A proline in a short loop is the landmark of this site, beside two helices that mix greasy and charged side chains. The target was a Fido domain-containing protein from Nitrosotenuis, possibly one domain of it, and the binder was a nanobody. Every structure and binding verdict here came from prediction, and none was measured.

Target sequence: MQEIRYIDRQRIIDINKKIIRLWNARHTDRLESVNVGTDRIDGVLQIVVSAGNDLPFENMIIEKAAYLVGGLAWAQAFSGGNKRTAVLSCSLFLSQNGHRLNIPDDENPQLRQLLYDIQEERSEINRQIIEKIILYITKHISVV

Starting nanobody: EVQLVESGGGLVQAGGSLRLSCVASGIDASITIQAWYRQPPGNERDWVATIYYGATDYADSVKGRFTVSRDNAKNTLYLQMNSLEPEDTATYYCWDYAYKIWGQGTLVTVSS

Folding the sequences together gives this model.
């Protein structure tokens, strides 16, 4: 019935480029380059497409959002800005599907810790951490 | 016909315990995000606890005293409330995020 509006690889790359550009403007003595593992991004997007399809629509959106942010942080497809790219990509995905993720501008310590934790297991995406990310998103989301 | 029906409320002395139940019908609650909220007299509805599969989260005011759980075979959400205080007096509601439905509520009164 309702159609999911996904974000694509190029949009995620463009988000990361902006993050790196802003970082480089402030740290001219330690420039970061944009290096993109496109296969890793595609792998995450395939997981997002597959996630939550057996759930009611609102749960499905949250599952997909959690795998997007958790998956991008986990995959570390970029040389830098992986967590920030993941959060902004997740916010955009939710926005395209009628939701706002309400995070304070400079402080999201709960989410940052979850994204740090999901990076610790390198062999696979940790489902228990995805479930905690789902509860975080549910707590901080509103309908627009 | 999707319904959430709370039960288990009542009058209890401070320091006591109660267990609330929320029976879901018409949905499979084992795959949805569910929560407990409470509305103290004359106040707004406040979040209490949320559960999804094995993950739980609690409001600071109830951590260590309240436990949310689910029995999937009975399609039932529980709230175990221990060390009750008069400020826990409220109508308690269950909520299903996926279907955006509330139960009717069950009143808990904690006397000093």
């Amino acid at each position: 019935m309702q159609e999911i509006r996904y974000i694509d690889r190029q949009r995620i790359i463009d988000i990361n480029k902006k993050i790196i550009r802003l970082w480089n403007a402030r740290h001219t003595d330690r420039l970061e380059s944009v290096n993109v593992g496109t296969d890793r991004i595609d792998g995450v997007l395939q997981i997002v497409v597959s996630a939550g399809n057996d759930l009611p629509f609102e749960n499905m959106i949250i599952e997909k959002a959690a795998y997007l942010v958790g998956g991008l942080a986990w995959a570390q497809a970029f040389s830098g800005g992986n967590k920030r790219t993941a959060v902004l990509s997740c916010s955009l995905f939710l926005s395209q599907n009628g939701h706002r993720l309400n995070i304070p501008d400079d402080e999201n310590p709960q989410l940052r810790q979850l994204l740090y934790d999901i990076q610790e297991e390198r062999s696979e995406i940790n489902r228990q951490i995805i479930e905690k990310i789902i509860l975080y998103i549910t707590k901080h989301i509103s309908v627009v | 016909e999707v319904q959430l029906v709370e039960s288990g409320g009542g009058l209890v002395q401070a320091g006591g315990s109660l267990r609330l139940s929320c029976v879901a019908s018409g949905i499979d609650a084992s795959i949805t995000i569910q929560a407990w909220y409470r509305q103290p007299p004359g106040n707004e509805r406040d979040w209490v606890a949320t559960i999804y599969y094995g993950a739980t989260d609690y409001a600071d005011s109830v951590k260590g005293r309240f436990t949310v759980s689910r029995d999937n075979a009975k399609n039932t959400l529980y709230l175990q409330m221990n060390s009750l205080e008069p400020e826990d007096t409220a109508t308690y509601y269950c909520w299903d995020y996926a279907y955006k439905i509330w139960g009717q509520g069950t009143l808990v009164t904690v006397s000093s």

Numbering is sequential along each chain and follows no antibody scheme. The target's loop comprised D54, L55 and P56; one helix carried E58 to E63 and the other R127 to K139. A script chose the substitutions, always in the nanobody, and each mutant was built on and compared with the best design so far.

## Mutant 1: I31R/T32A/G54S/T56V

In CDR1, I31 lay against target L55 and P56, its backbone hydrogen-bonded to target N59, while T32 grazed P56 and N59. In CDR2, G54 and T56 only brushed target E131 and L135, respectively.

The mutant was predicted to bind more tightly and became the best design so far. R31 formed a salt bridge with target D54 and still packed on L55. S54 hydrogen-bonded to target E131 through both side chain and backbone, and binder T50 settled against L135. A32 and V56 stayed marginal. Giving two target carboxylates a partner probably helped, though no substitution was tested alone.

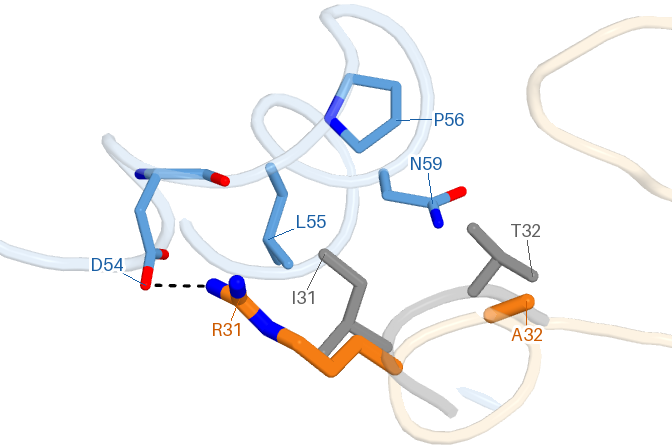
I31R and T32A near target D54, L55, P56 and N59, with old side chains in gray, new ones in orange and target residues in blue. Throughout, dashed lines are the polar contacts of just the one model drawn; some don't hold up in repeat predictions, and the text doesn't count them.

## Mutant 2: A32I/A55V

Binder A32 barely reached target N59, whereas A55 in CDR2 nestled against target E131, K132 and L135.

The calculation strongly disfavored this pair. Both new residues had the same neighbors as before, and binder R31 lost its packing on target L55. Branched side chains may have strained the loops, but the contacts hardly explain so large a drop.

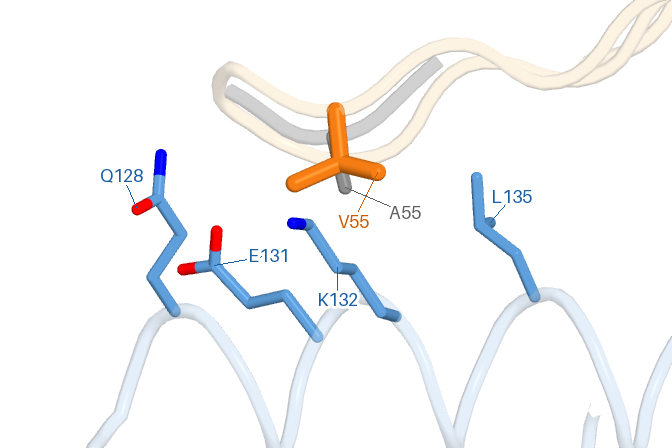
A55V beside target E131, K132 and L135.

## Mutant 3: A32S/Y52F/Y97L/A98S

Binder Y52 hydrogen-bonded to target E63 and packed on E63, I134 and L135. In CDR3, Y97 rested on target T138 and A98 on P56, while A32 in CDR1 skimmed N59.

This mutant was far inferior by the score. F52 kept the hydrophobic contacts but had no hydroxyl for E63, a plausible cost. L97 packed on target E58 instead of T138, and binder T50 came off L135. S32 stayed peripheral, and a new hydrogen bond from S98 to target N59 did not rescue the design.

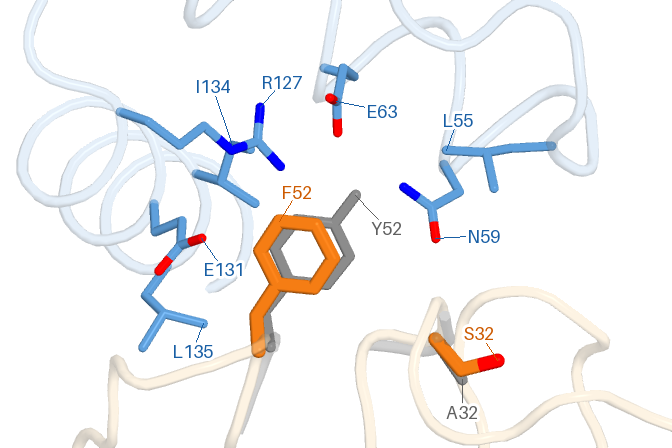
Y52F and A32S with target N59, E63, I134 and L135.

## Mutant 4: A32S/Y53A/Y97N/K100R

Binder Y53 leaned on target E131 and Y97 on T138. A32 had only a glancing contact with target N59, as did K100 with E58 and V143.

Predicted binding was weaker. N97 hydrogen-bonded to target N59 and R100 packed on E58 and V143, while S32 and A53 made little contact. In CDR2, Y52 lost packing on target E63 and L135, and S54 lost its backbone bond to E131. A loosened CDR2 may have outweighed the new CDR3 contacts.

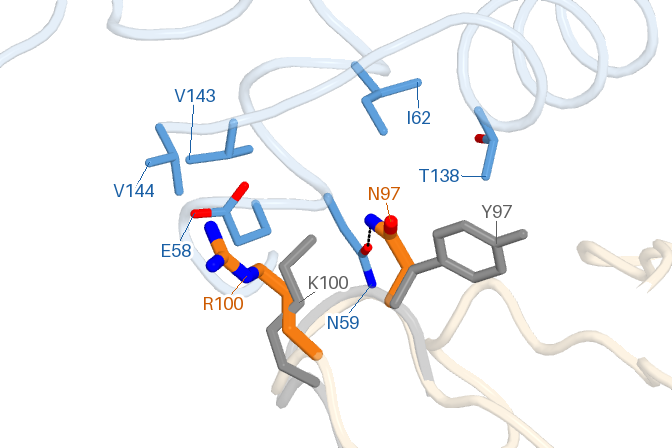
Y97N and K100R near target E58, N59, T138 and V143.

## Mutant 5: A32S/Y53A

Two of the previous substitutions came on their own, replacing the alanine at the edge of target N59 and the tyrosine on target E131.

The mutant was again inferior by the score, so this pair sufficed for a loss. A53 still packed on E131 and S32 still grazed N59. Binder R31 gained a backbone hydrogen bond to N59, but Y52 lost its packing on target E63. Which substitution was responsible remained unclear.

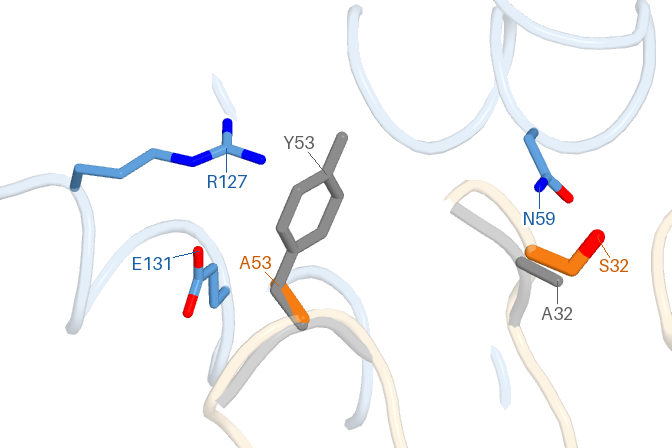
Y53A and A32S with target N59, R127 and E131.

## Mutant 6: I51L/Y52Q

Binder I51 scarcely touched target L135, while its neighbor Y52 spanned target E63, I134 and L135.

Much weaker binding was predicted, and the model could not place the nanobody reliably. Glutamine can form hydrogen bonds but lacks a broad ring to cover I134 and L135, which may have mattered. An effect of I51L on the loop's shape could not be excluded.

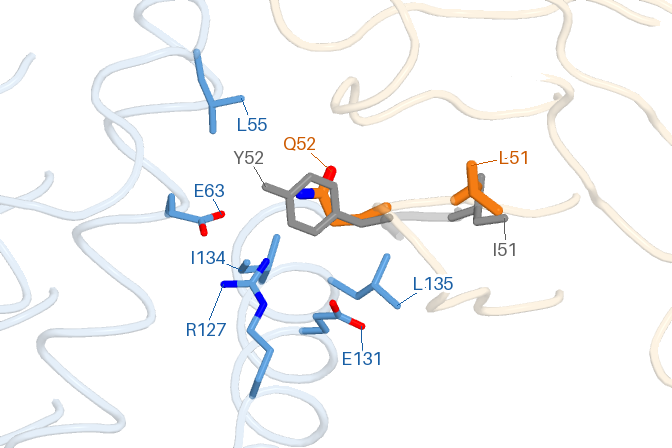
Y52Q and I51L with target E63, I134 and L135.

## Mutant 7: A55H/Y97S

Binder A55 sat against target E131, K132 and L135, and Y97 covered target T138.

The calculation disfavored the mutant by a wide margin. H55 added a hydrogen bond to E131, but S97 only brushed target E58, N59 and T138. Packing also disappeared between binder I33 and target N59, W47 and K139, and Y52 and E63. These scattered losses suggest that the nanobody shifted, perhaps pushed by the larger histidine.

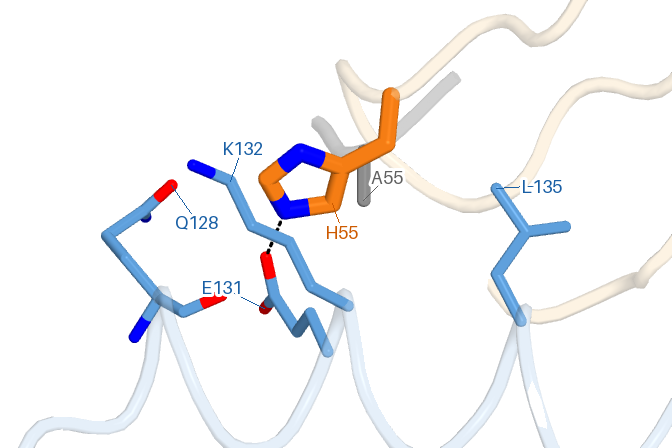
A55H beside target Q128, E131, K132 and L135.

## Mutant 8: A32L/T50V/A55Y/A98R

Binder T50 and A55 both packed on target L135, with A55 also meeting E131 and K132. A98 lay on target P56, and A32 just reached N59.

By the score the result was far inferior, and no dependable complex emerged. Three alanines had become much larger residues at once, so crowding is a reasonable guess, though it cannot be pinned on one position.

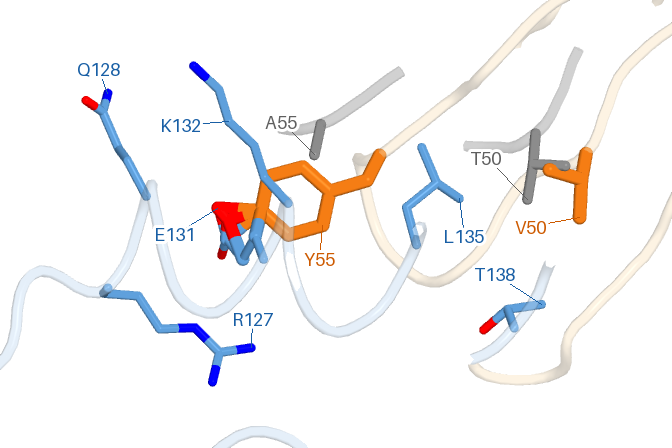
A55Y and T50V near target E131, K132, L135 and T138.

## Mutant 9: R31S/Y53R/A55G/K100W

Binder R31 paired with target D54 and packed on L55. Y53 and A55 both touched target E131, A55 also met K132 and L135, and K100 lay loosely by E58 and V143.

The mutant was predicted to bind far more weakly, in an uncertain orientation. Serine could not form the salt bridge, and glycine removed the methyl group that had met the helix. Either loss might have contributed, as might the new arginine or tryptophan.

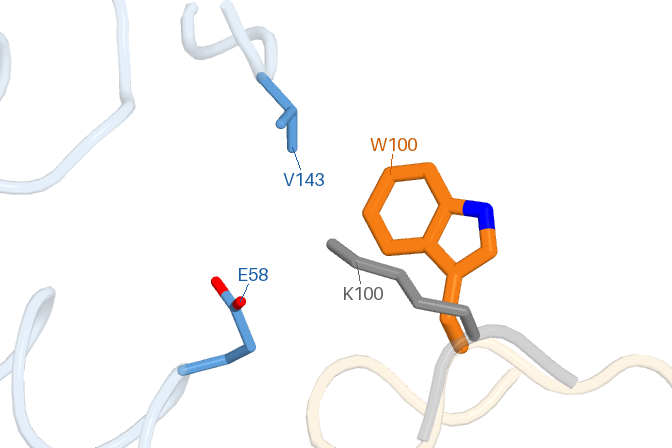
K100W near target E58 and V143, with the mutant laid onto the earlier design's pose.

## Mutant 10: I33M/Y53F/A55P/D57G

Binder I33 packed on target N59 and I134, and D57 formed a salt bridge with target K139. Y53 rested on target E131, and A55 on E131, K132 and L135.

This combination was heavily disfavored and gave no trustworthy pose. Glycine removed the charge facing K139, and placing it so near a new proline may have reshaped CDR2. The more conservative I33M and Y53F could not be judged separately.

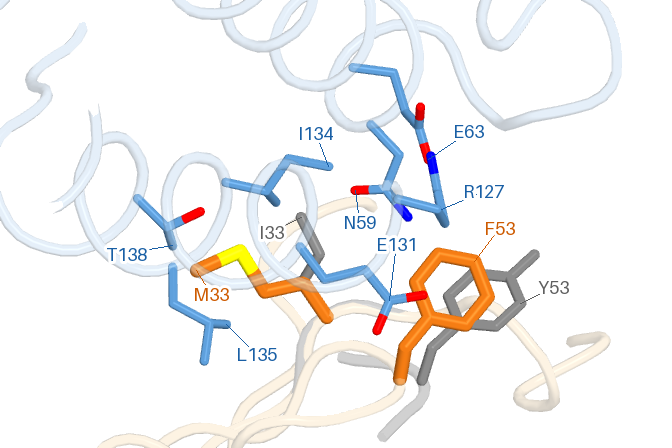
I33M and Y53F near target N59, E131 and I134, with the mutant laid onto the earlier design's pose.

## Mutant 11: I51L/Y52R/A55R/Y99P

Binder Y52 contacted target E63, I134 and L135, and A55 contacted E131, K132 and L135. I51 was barely within reach of L135, and Y99 in CDR3 packed on target P56.

Predicted binding fell sharply, and the docking was unresolved. Two arginines probably suited the greasy patch around L135 poorly, despite the nearby glutamates. Proline also took away the aromatic ring that had covered P56.

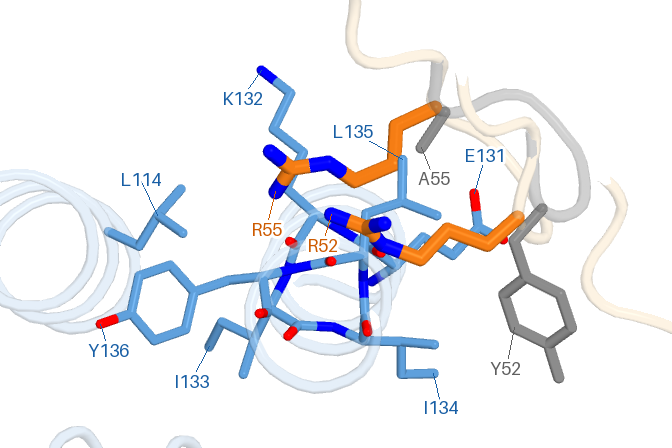
Y52R and A55R near target E131, K132, I134 and L135, with the mutant laid onto the earlier design's pose.

## Mutant 12: R31K/Y99F

Binder R31 held the salt bridge to target D54 and touched L55, while Y99 lay on target P56.

The score was essentially unchanged, and the substitutions were not kept. K31 reproduced both of the arginine's contacts, and F99 still packed on P56. A long, positive side chain and an aromatic ring appeared sufficient at these positions, with little need for the tyrosine hydroxyl.

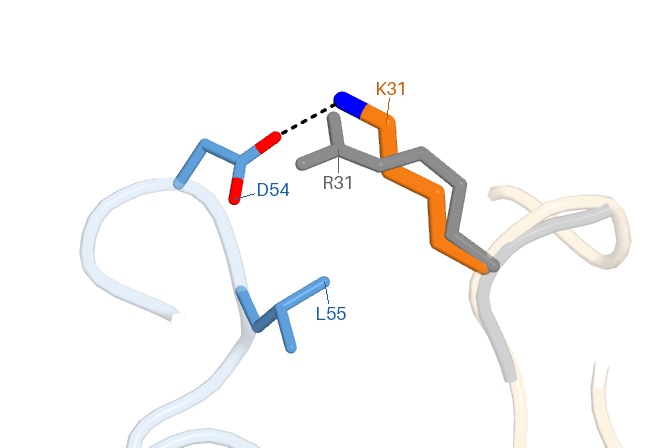
R31K beside target D54 and L55.

## Mutant 13: Y53G/Y97N

Two binder tyrosines were replaced: Y53, which packed on target E131, and Y97, which packed on target T138.

The calculation favored this mutant, and it became the best design so far. N97 hydrogen-bonded to target N59, while G53 hardly touched E131. Binder Y52 gave up packing on target E63 but kept that hydrogen bond and added one to R127. Glycine may have let CDR2 settle differently. Y97N had also appeared in the inferior mutant 4, so any benefit from it depended on the accompanying substitutions.

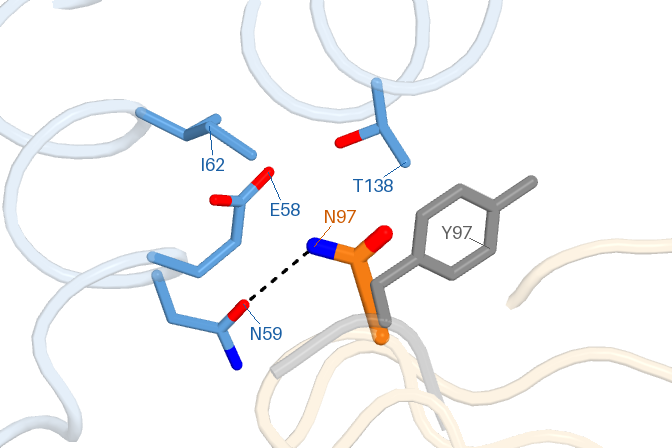
Y97N among target E58, N59, I62 and T138.

## Mutant 14: Y52F/D57W

Binder Y52 now hydrogen-bonded to target E63 and R127 and packed on E131, I134 and L135. D57 paired with target K139.

The mutant was predicted to bind much more weakly. F52 kept the packing but lost both hydrogen bonds, and W57 traded the salt bridge for contact with target Q110, L135, Y136 and K139. Binder R31 gained a salt bridge to E63. The added contacts apparently could not replace the polar ones removed.

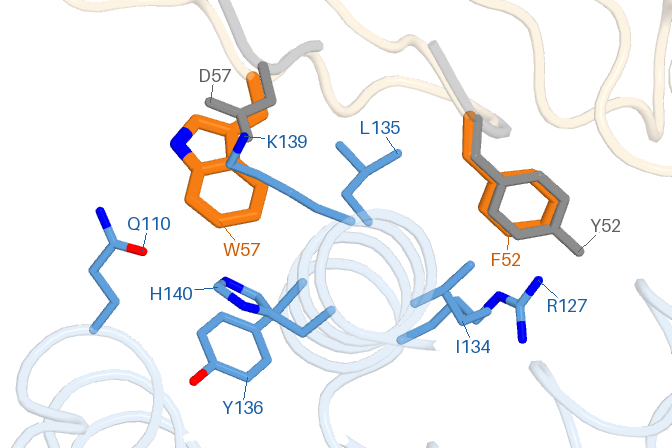
Y52F and D57W with target R127, I134, L135, Y136 and K139.

## Mutant 15: R31I/I33K/Y52W/S54I

Binder R31, Y52 and S54 made polar links to target D54, to E63 and R127, and to E131, respectively. I33 packed among target N59, I62, I134 and T138.

The outcome was far inferior by the score, with no credible placement. Lysine brought a charge to a largely nonpolar spot, and the other substitutions removed the groups behind a salt bridge and several hydrogen bonds. Any of these could have hurt.

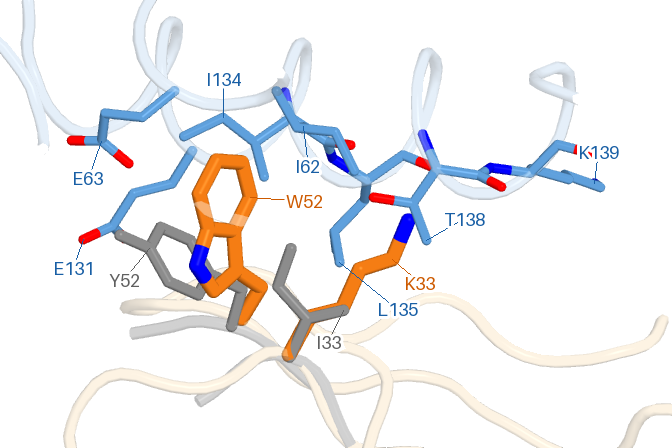
Y52W and I33K near target I62, E63, I134 and T138, with the mutant laid onto the earlier design's pose.

## Mutant 16: D57S/A98S

Binder D57 supplied the counter-charge to target K139, and A98 sat on target P56.

The calculation came out strongly against the pair. S57 packed on target L135, but the salt bridge was gone. S98 stayed on P56 and hydrogen-bonded to target N59, while binder Y99 lost its packing on P56. Both edges of the interface had thus given something up, which may explain the size of the drop.

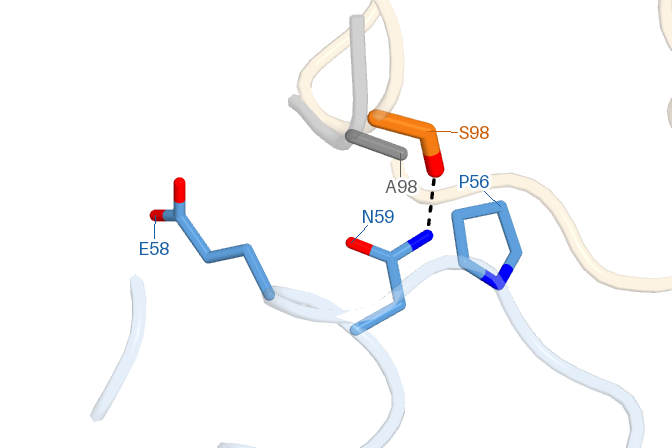
A98S near target P56, E58 and N59.

## Mutant 17: V56I/K100N

Binder V56 only skirted target L135. In the best design so far, K100 packed on target E58 and formed a salt bridge with it.

Predicted binding stayed about level, and neither substitution was carried forward. I56 remained marginal, N100 made no lasting target contact, and binder W95 gained packing on target T138. The E58 salt bridge therefore seemed dispensable, perhaps because it was exposed to water or because the new packing compensated.

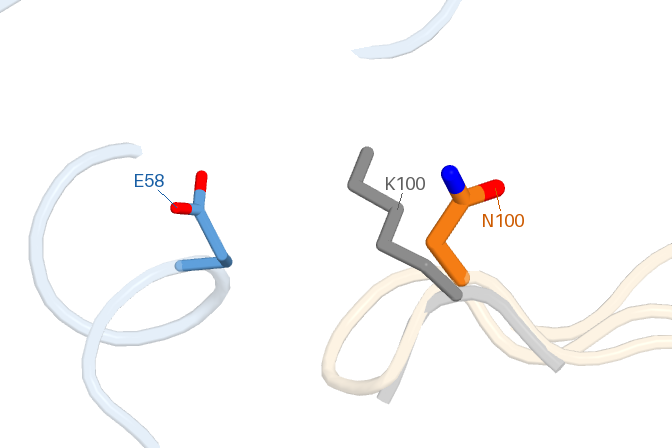
K100N near target E58.

## Mutant 18: R31I/A98P

Binder R31 bridged to target D54 and packed on L55, though it also lay near the like-charged R127. A98 rested on target P56.

This mutant was strongly disfavored. I31 kept only the L55 contact. P98 packed on target P56 and N59, and binder N97 gained a backbone bond to N59, but I33 lost its packing on target N59, I62 and I134. Losing that packing along with the salt bridge probably outweighed any relief of charge repulsion.

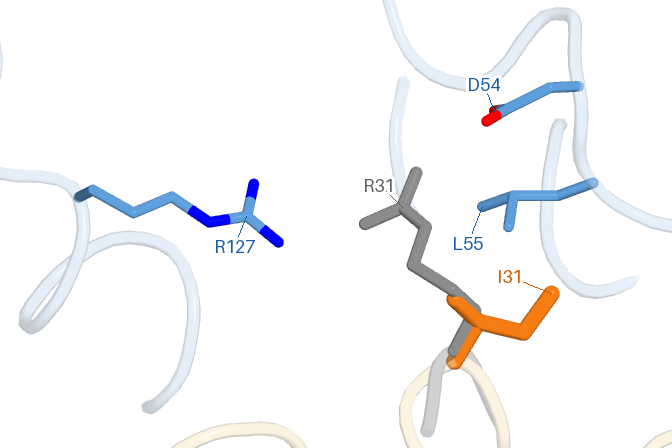
R31I with target D54, L55 and R127.

## What the target wants

Mutant 13 was the best design overall. It carried I31R/T32A/Y53G/G54S/T56V/Y97N and was predicted, with a confidently modelled interface, to bind far more tightly than the starting nanobody.

Final nanobody: EVQLVESGGGLVQAGGSLRLSCVASGIDASRAIQAWYRQPPGNERDWVATIYGSAVDYADSVKGRFTVSRDNAKNTLYLQMNSLEPEDTATYYCWDNAYKIWGQGTLVTVSS

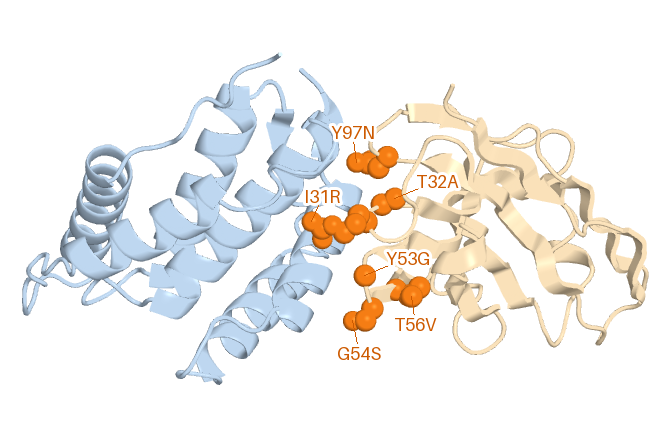
The final complex, with the target in pale blue, the nanobody in pale orange and side chains that differ from the start as orange spheres.

The predictions favored a hydrophobic center ringed by matched polar groups. At the center, binder I33 covered target I62, I134 and T138, while T50 and A55 met L135. Binder Y52 served both roles, with its ring on target I134 and L135 and its hydroxyl between E63 and R127.

Around this, the favored design had a positive residue at binder position 31 for target D54, aspartate at 57 for K139, serine at 54 for E131, and asparagine at 97, together with G53, for N59. Target P56 was covered by alanine at 98 and an aromatic ring at 99, and framework W47 packed on K139. Binder positions 56 and 100 looked more tolerant.

Every mutant that replaced binder I33, Y52, A55, D57 or A98, or removed the charge at 31, was strongly disfavored, although each carried other substitutions too. The predictions thus argue against enlarging the close-packed alanines, putting charge into the hydrophobic center, or giving up the polar partners of target D54, E63 and K139 for extra contacts elsewhere.